The target was the large polyvalent protein-associated domain-containing protein from an unclassified Blautia, possibly just one domain of it.

Target sequence: MSKFTVMYKSTNSMYLNVEADSLEEAKETAENTDGGEFINAGSGDWEYDYTEDENGNVIDTGNNDFLREQLKELQADLLDMSDKELVECRSLLLERINWCMTAILES

Starting minibinder: MLRKLIEKKKKEGLEILKEAGITGEVTNTKEYKKIVLDALELAIENIEDFLAIMAGAIVKLAKYDPDIEKYLPN

Here is the predicted structure of the unmutated complex.
Amino acid sequence: MSKFTVMYKSTNSMYLNVEADSLEEAKETAENTDGGEFINAGSGDWEYDYTEDENGNVIDTGNNDFLREQLKELQADLLDMSDKELVECRSLLLERINWCMTAILES
Amino acid sequence: MLRKLIEKKKKEGLEILKEAGITGEVTNTKEYKKIVLDALELAIENIEDFLAIMAGAIVKLAKYDPDIEKYLPN
Repeated sequence: MSKFTVMYKSTNSMYLNVEADSLEEAKETAENTDGGEFINAGSGDWEYDYTEDENGNVIDTGNNDFLREQLKELQADLLDMSDKELVECRSLLLERINWCMTAILES
Repeated sequence: MLRKLIEKKKKEGLEILKEAGITGEVTNTKEYKKIVLDALELAIENIEDFLAIMAGAIVKLAKYDPDIEKYLPN
């Protein structure tokens, strides 16, 4: 049995109602206002962040979950293709693979 | 940059595919589809190796599809 630490995150949103003569003035007013005066707008979604092994090494990230989802969609689409469709559309298939490869390098 | 990384990963990718039993040559469309499907399944299960696995698959596909390199990222 292996032990894992699975990290999740969420973001709380807060707001302030400001009257001002411009956007810039409103933002400066809010920046100079104590955080206790802000009103809670609720939490964002509870979303996966990363997993660590027993030694604290990061072994998985949310990017990996996104990539797996994209690969599963590509897999499903490919299973639906006839041989004729694959021959005609192989450039689009390869472009989707390239986009997945690019996405993982940019994260 | 990505094309250079794929070139570096080709040898590693072919070894991973071989170890997983993905060793055949692509000689027709059905085998083309099977290689891509097998590589995708392996990558889903071993996501850290995605770039290497796909690089290896691309090498196998290149014998069948001589135009494949114009679709690779720079």

All structures and binding outcomes here are computer predictions, not measurements.

## Step 1: positions 29 and 36

Mutating the binder from T to W at position 29 and V to P at position 36 brought a large loss in predicted affinity. T29 had rested against target D83, L86 and V87, and V36 against target L78. The variant had no reliable binding pose, perhaps because proline disrupted helix 2 or tryptophan was too bulky.

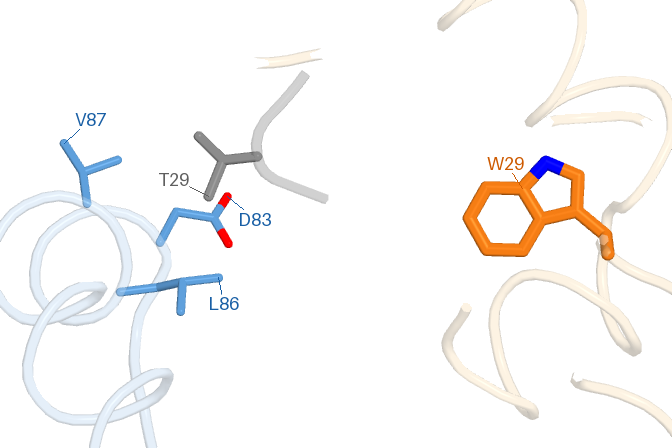
T to W at position 29, overlaid on the parent pose, with the old side chain gray, the new one orange and target D83, L86 and V87 blue. In every panel, a dashed line is a polar contact in that particular model; the text goes by what most predictions agree on, which may be fewer bonds.

## Step 2: positions 33 and 41

After K to V at position 33 and E to L at position 41, the modelled binder held on far more loosely than the parent sequence. K33 had hydrogen-bonded to the target backbone at L78 and M81, and E41 to target Q75. Neither hydrocarbon side chain can make such bonds, which may explain why no convincing pose emerged.

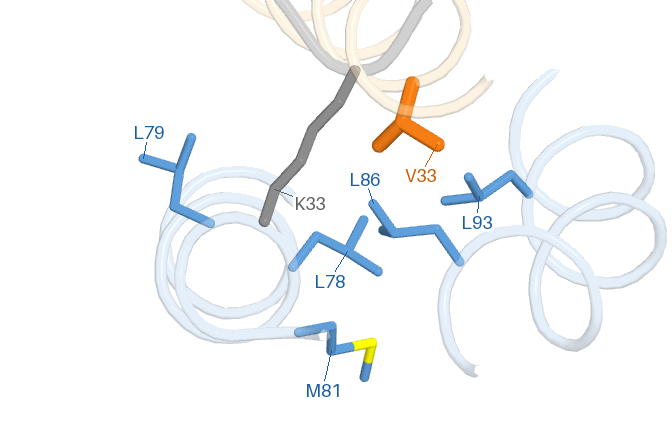
K to V at position 33, near target L78, L79 and M81.

## Step 3: positions 32 and 40

With Y to S at position 32 and L to M at position 40, the binder was predicted to underperform the parent sequence. M40 kept target L74 and Q75 and added L71, but little S32 lost tyrosine's contact with target L86. Binder L2 and L5 also let go, so the losses apparently outweighed the gains.

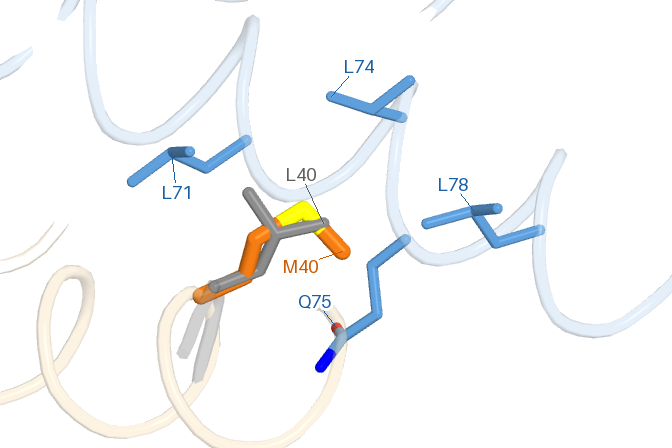
L to M at position 40, near target L71, L74 and Q75.

## Step 4: positions 33 and 47

Combining K to M at position 33 with I to Q at position 47 cut predicted affinity sharply, leaving no dependable pose. Methionine approaches lysine's length but lacks the amine that bonded to the target backbone. The loop residue I47, which had lain against target N64, L67 and R68, may also have been missed.

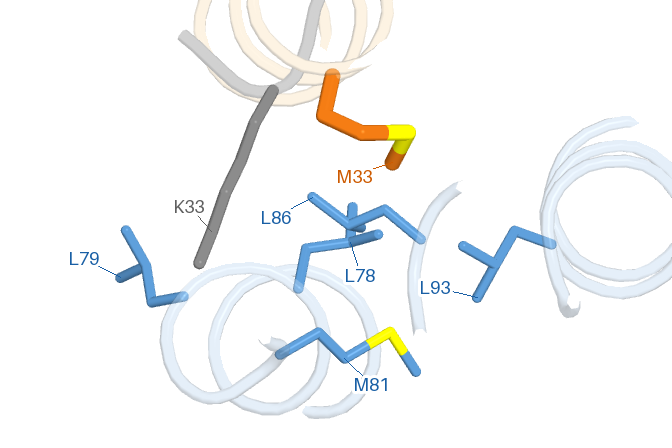
K to M at position 33, near target L78, M81 and L86.

## Step 5: positions 36 and 47

After V to R at position 36 and I to V at position 47, the predicted grip was much looser and the pose uncertain. Arginine put a charge where V36 had met the target's nonpolar L78, plausibly a greater disturbance than trimming one carbon from binder I47.

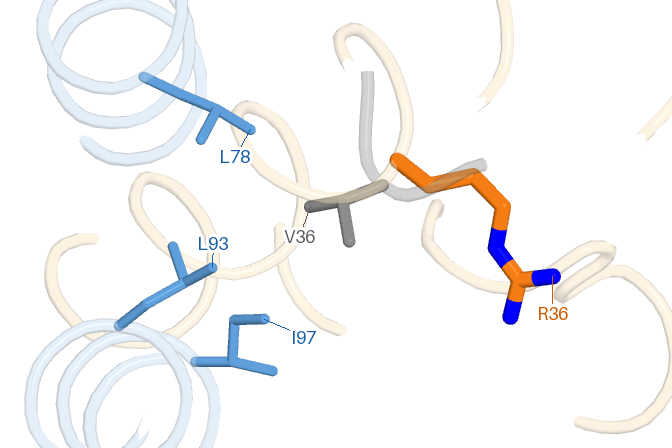
V to R at position 36, overlaid on the parent pose near target L78, L93 and I97.

## Step 6: positions 44 and 50

Carrying I to F at position 44 and F to Q at position 50, the binder was predicted to fall far behind the parent sequence. I44 had touched target L71 and K72, while F50 had nestled among target L67, L71, C100, M101 and I104. Polar glutamine in that oily patch, or crowding at 44, could explain the lack of a clear pose.

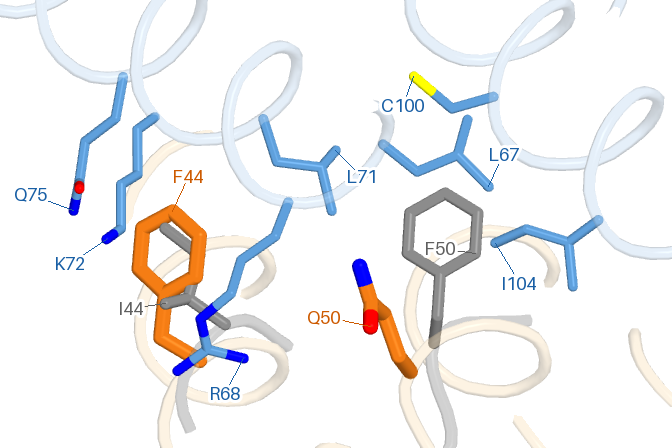
I to F at position 44 and F to Q at position 50, near target L67, L71, K72 and I104.

## Step 7: positions 33 and 47

Pairing K to V at position 33 with I to W at position 47 gave a steep drop in computed affinity. Valine could not supply lysine's hydrogen bonds, and tryptophan may have crowded the loop beside target N64 and R68. The binder could not be placed reliably.

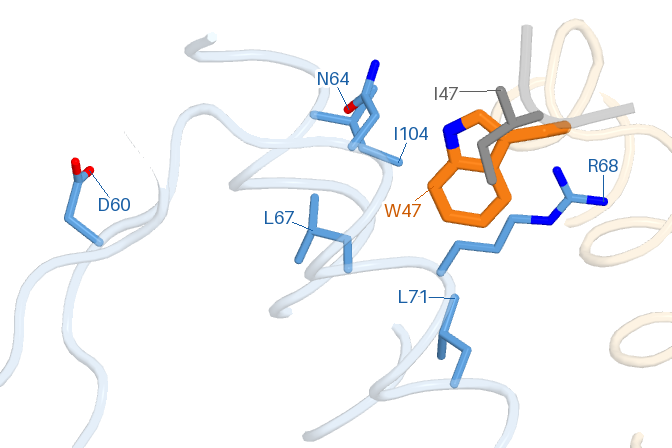
I to W at position 47, near target N64, L67 and R68.

## Step 8: positions 33 and 51

After K to I at position 33 and L to V at position 51, the modelled hold was far weaker, with no trustworthy pose. Lysine's amine was gone again, and the shorter valine may have struggled to reach target M101, which L51 had touched.

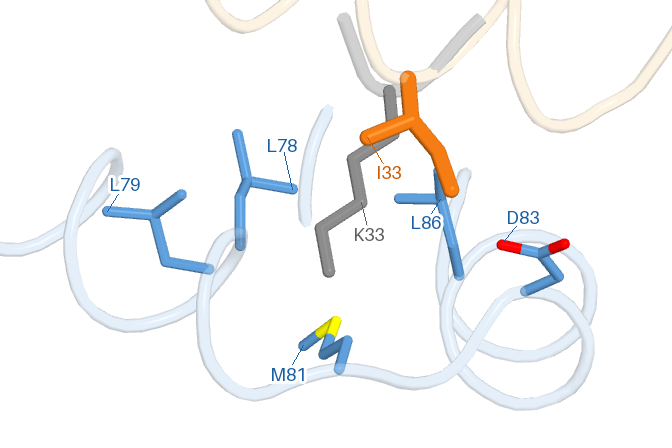
K to I at position 33, near target L78, M81 and D83.

## Step 9: positions 1 and 29

With M to S at position 1 and T to I at position 29, the binder was predicted to outbind the parent sequence, and both mutations were carried forward. Position 1 made no lasting target contact before or after. I29 met target D83, L86 and V87 as threonine had, but its greasier surface probably suited the latter two better. Nearby, binder K30 gained a salt bridge to target D83, and binder Y32 settled against target R90.

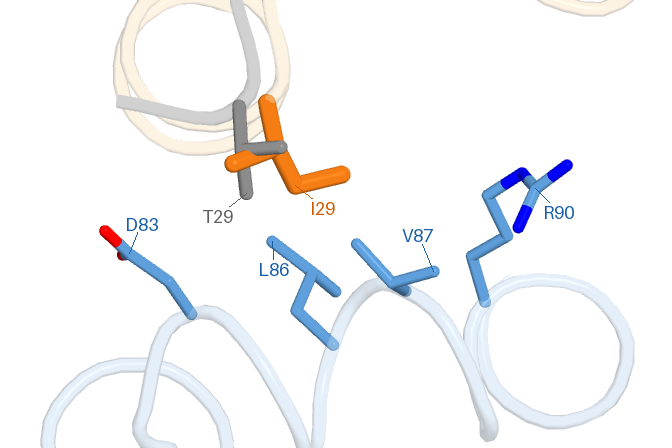
T to I at position 29, near target D83, L86 and V87.

## Step 10: positions 33 and 71

The variant with K to I at position 33 and Y to S at position 71 suffered a large loss in predicted affinity against the new parent sequence. It gave up both lysine's amine and the ring that had leaned on target S91 and L94. No reliable pose remained to show which mattered more.

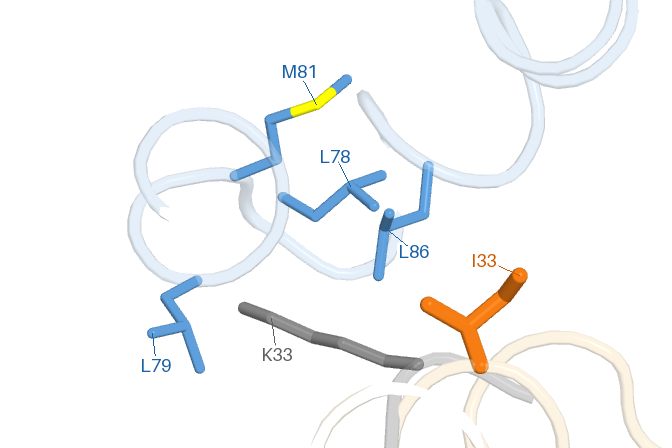
K to I at position 33, near target L78, L79, M81 and L86.

## Step 11: positions 37 and 71

After L to Q at position 37 and Y to F at position 71, the modelled binder held on about as tightly as the parent sequence, which was retained. F71 preserved the packing on target S91 and L94 and the backbone hydrogen bond to target N98, suggesting the hydroxyl was dispensable here. Q37 kept target L78 but lost L79, and binder E41 lost its bond to target Q75, at no evident net cost.

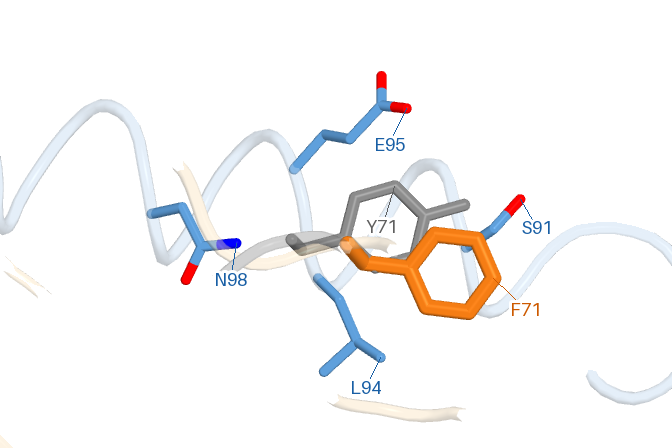
Y to F at position 71, near target S91, L94 and N98.

## Step 12: positions 51 and 58

With L to A at position 51 and I to P at position 58, predicted binding fell far below that of the parent sequence, and the pose was unresolved. Alanine removed most of a side chain that had contacted target M101 and I104. I58 had only grazed target N98 and M101, so any harm from proline probably came through distorting helix 3.

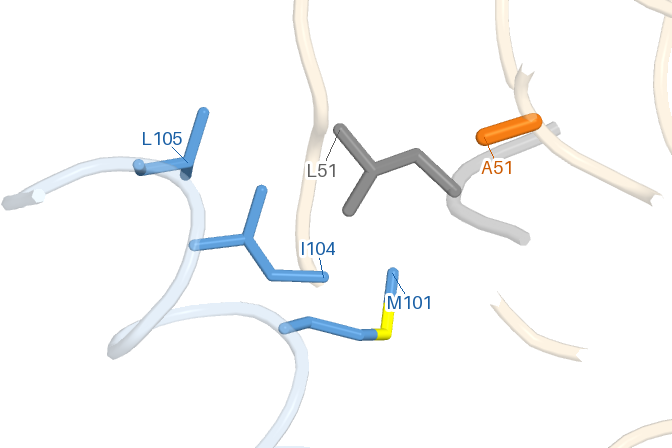
L to A at position 51, overlaid on the parent pose near target M101, I104 and L105.

## Step 13: positions 50 and 71

Mutating F to L at position 50 and Y to Q at position 71 left computed affinity about unchanged, and neither mutation was kept. L50 still reached target L71, C100 and I104, though not L67 or M101. Q71 lost the ring's packing but retained the backbone bond to target N98. New contacts from binder L72 and P73 to target M101 may have compensated.

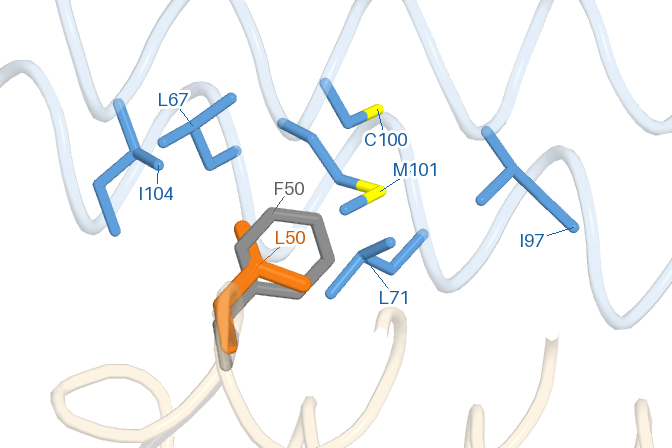
F to L at position 50, near target L71, C100 and I104.

## Step 14: positions 36 and 47

After V to L at position 36 and I to H at position 47, the binder was predicted to hold on more tightly, and it became the parent sequence. H47 gave up isoleucine's contacts with target L67 and R68 but gained a hydrogen bond to target N64. L36 stayed on target L78, where its longer side chain may have fitted more snugly. Binder Y32 also gained a hydrogen bond to target R90. Either mutation, or both, could have driven the gain.

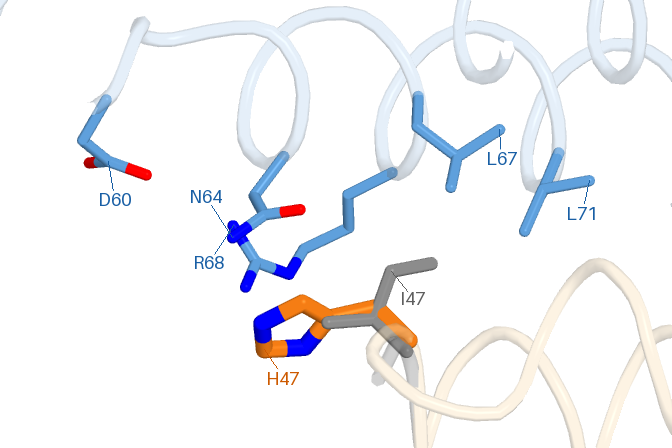
I to H at position 47, near target N64, L67 and R68.

## Step 15: positions 33 and 36

Given K to Y at position 33 and L to M at position 36, the binder was expected to trail the parent sequence by a wide margin. The pose shifted, taking M36 from target L78 to L94 and I97. Y33 bonded to the target backbone at L86, apparently a poor substitute for lysine's bonds to target L78, L79 and M81.

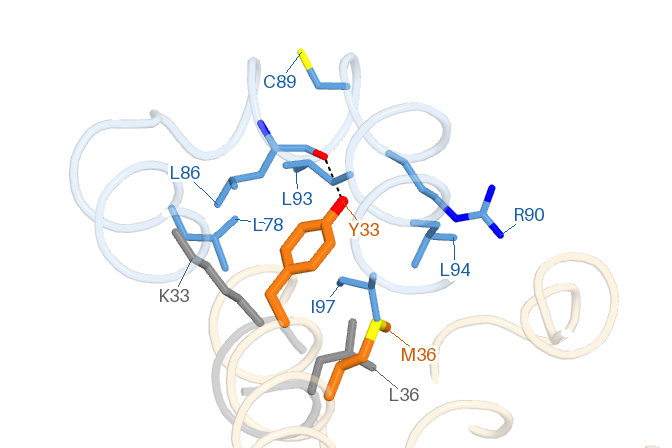
K to Y at position 33 and L to M at position 36, with the old binder overlaid on the new pose near target L78, L86, L94 and I97.

## Step 16: positions 33 and 37

Together, K to L at position 33 and L to E at position 37 caused a heavy loss in predicted affinity, with no credible pose. Leucine could not replace lysine's hydrogen bonds, and glutamate brought a charge beside the target's oily L78 and L79. Both changes were plausibly costly.

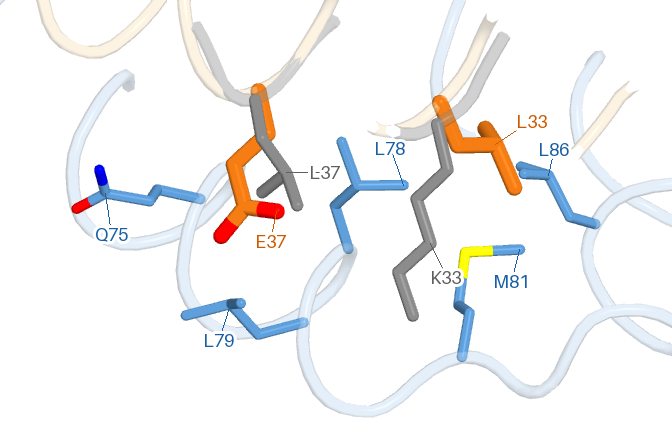
K to L at position 33 and L to E at position 37, overlaid on the parent pose near target L78, L79 and M81.

## Step 17: positions 36 and 71

After L to V at position 36 and Y to F at position 71, the computed grip was far looser. Both residues kept their target partners, so their own contacts did not explain the drop. Elsewhere, binder Y32 lost its hydrogen bond to target R90, and binder K33 its bond to target L79. Since F71 was tolerated in step 11, the shorter residue at 36 seemed the likelier cause, though it was never changed alone.

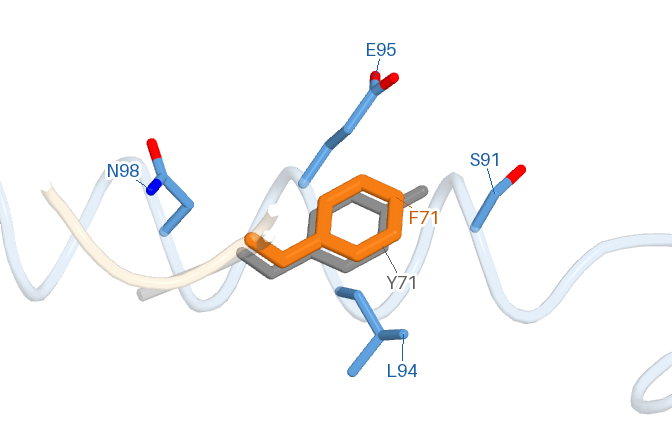
Y to F at position 71, near target S91, L94, E95 and N98.

## Step 18: positions 30 and 50

With K to R at position 30 and F to A at position 50, the binder was predicted to underperform the parent sequence. R30 preserved the salt bridge to target D83, but A50 reached only target L67, abandoning the rest of phenylalanine's patch. That gap probably contributed, as did the loss of hydrogen bonds from binder Y32, K33 and E41.

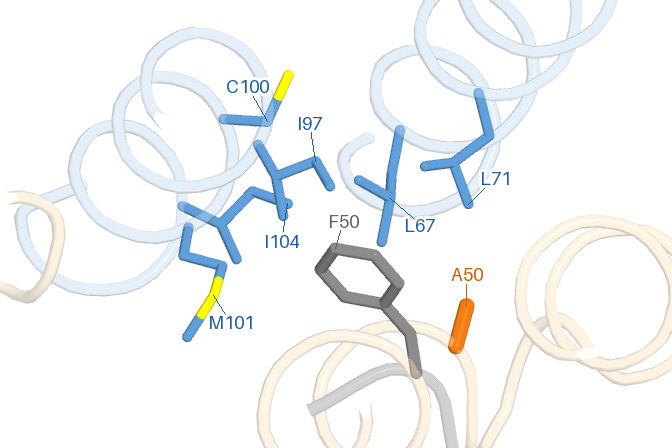
F to A at position 50, near target L67, L71, M101 and I104.

## What the predictions favor

The best design was that of step 14, with predicted binding far better than the start. It carried M to S at position 1, T to I at position 29, V to L at position 36 and I to H at position 47.

Final sequence: SLRKLIEKKKKEGLEILKEAGITGEVTNIKEYKKILLDALELAIENHEDFLAIMAGAIVKLAKYDPDIEKYLPN

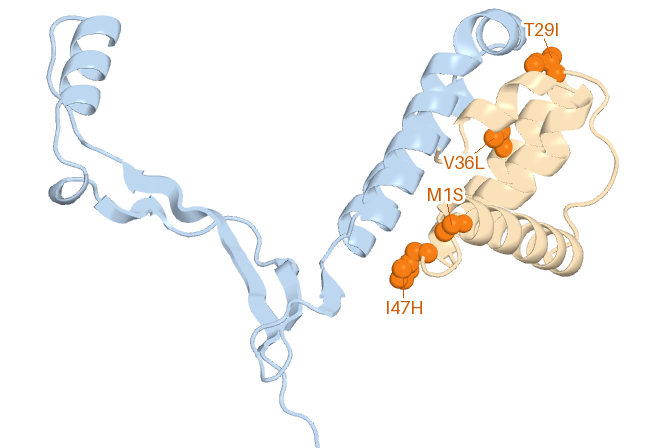
The final complex, with the target pale blue, the binder pale orange and side chains that differ from the start as orange spheres.

The predictions favor a hydrophobic face on binder helix 2: I29 against target L86 and V87, L36 and L37 against target L78, and L40 and I44 near target L74 and L71. On helix 3, they favor a sizeable nonpolar residue at 50, phenylalanine or possibly leucine, with L51 beside it.

Among polar residues, the strongest case is for binder K33, whose amine bonded to the target backbone. Every variant replacing it fared far worse, although each carried a second mutation. The best design also paired a positive charge at 30 with target D83, Y32 with target R90, and H47 with target N64. Binder position 71 looked more flexible, perhaps because its hydrogen bond came from the backbone.

The predictions argue against proline within the helices, charges at 36 or 37, and very small side chains at 32 or 50. Because mutations always came in pairs, each of these preferences remains an inference.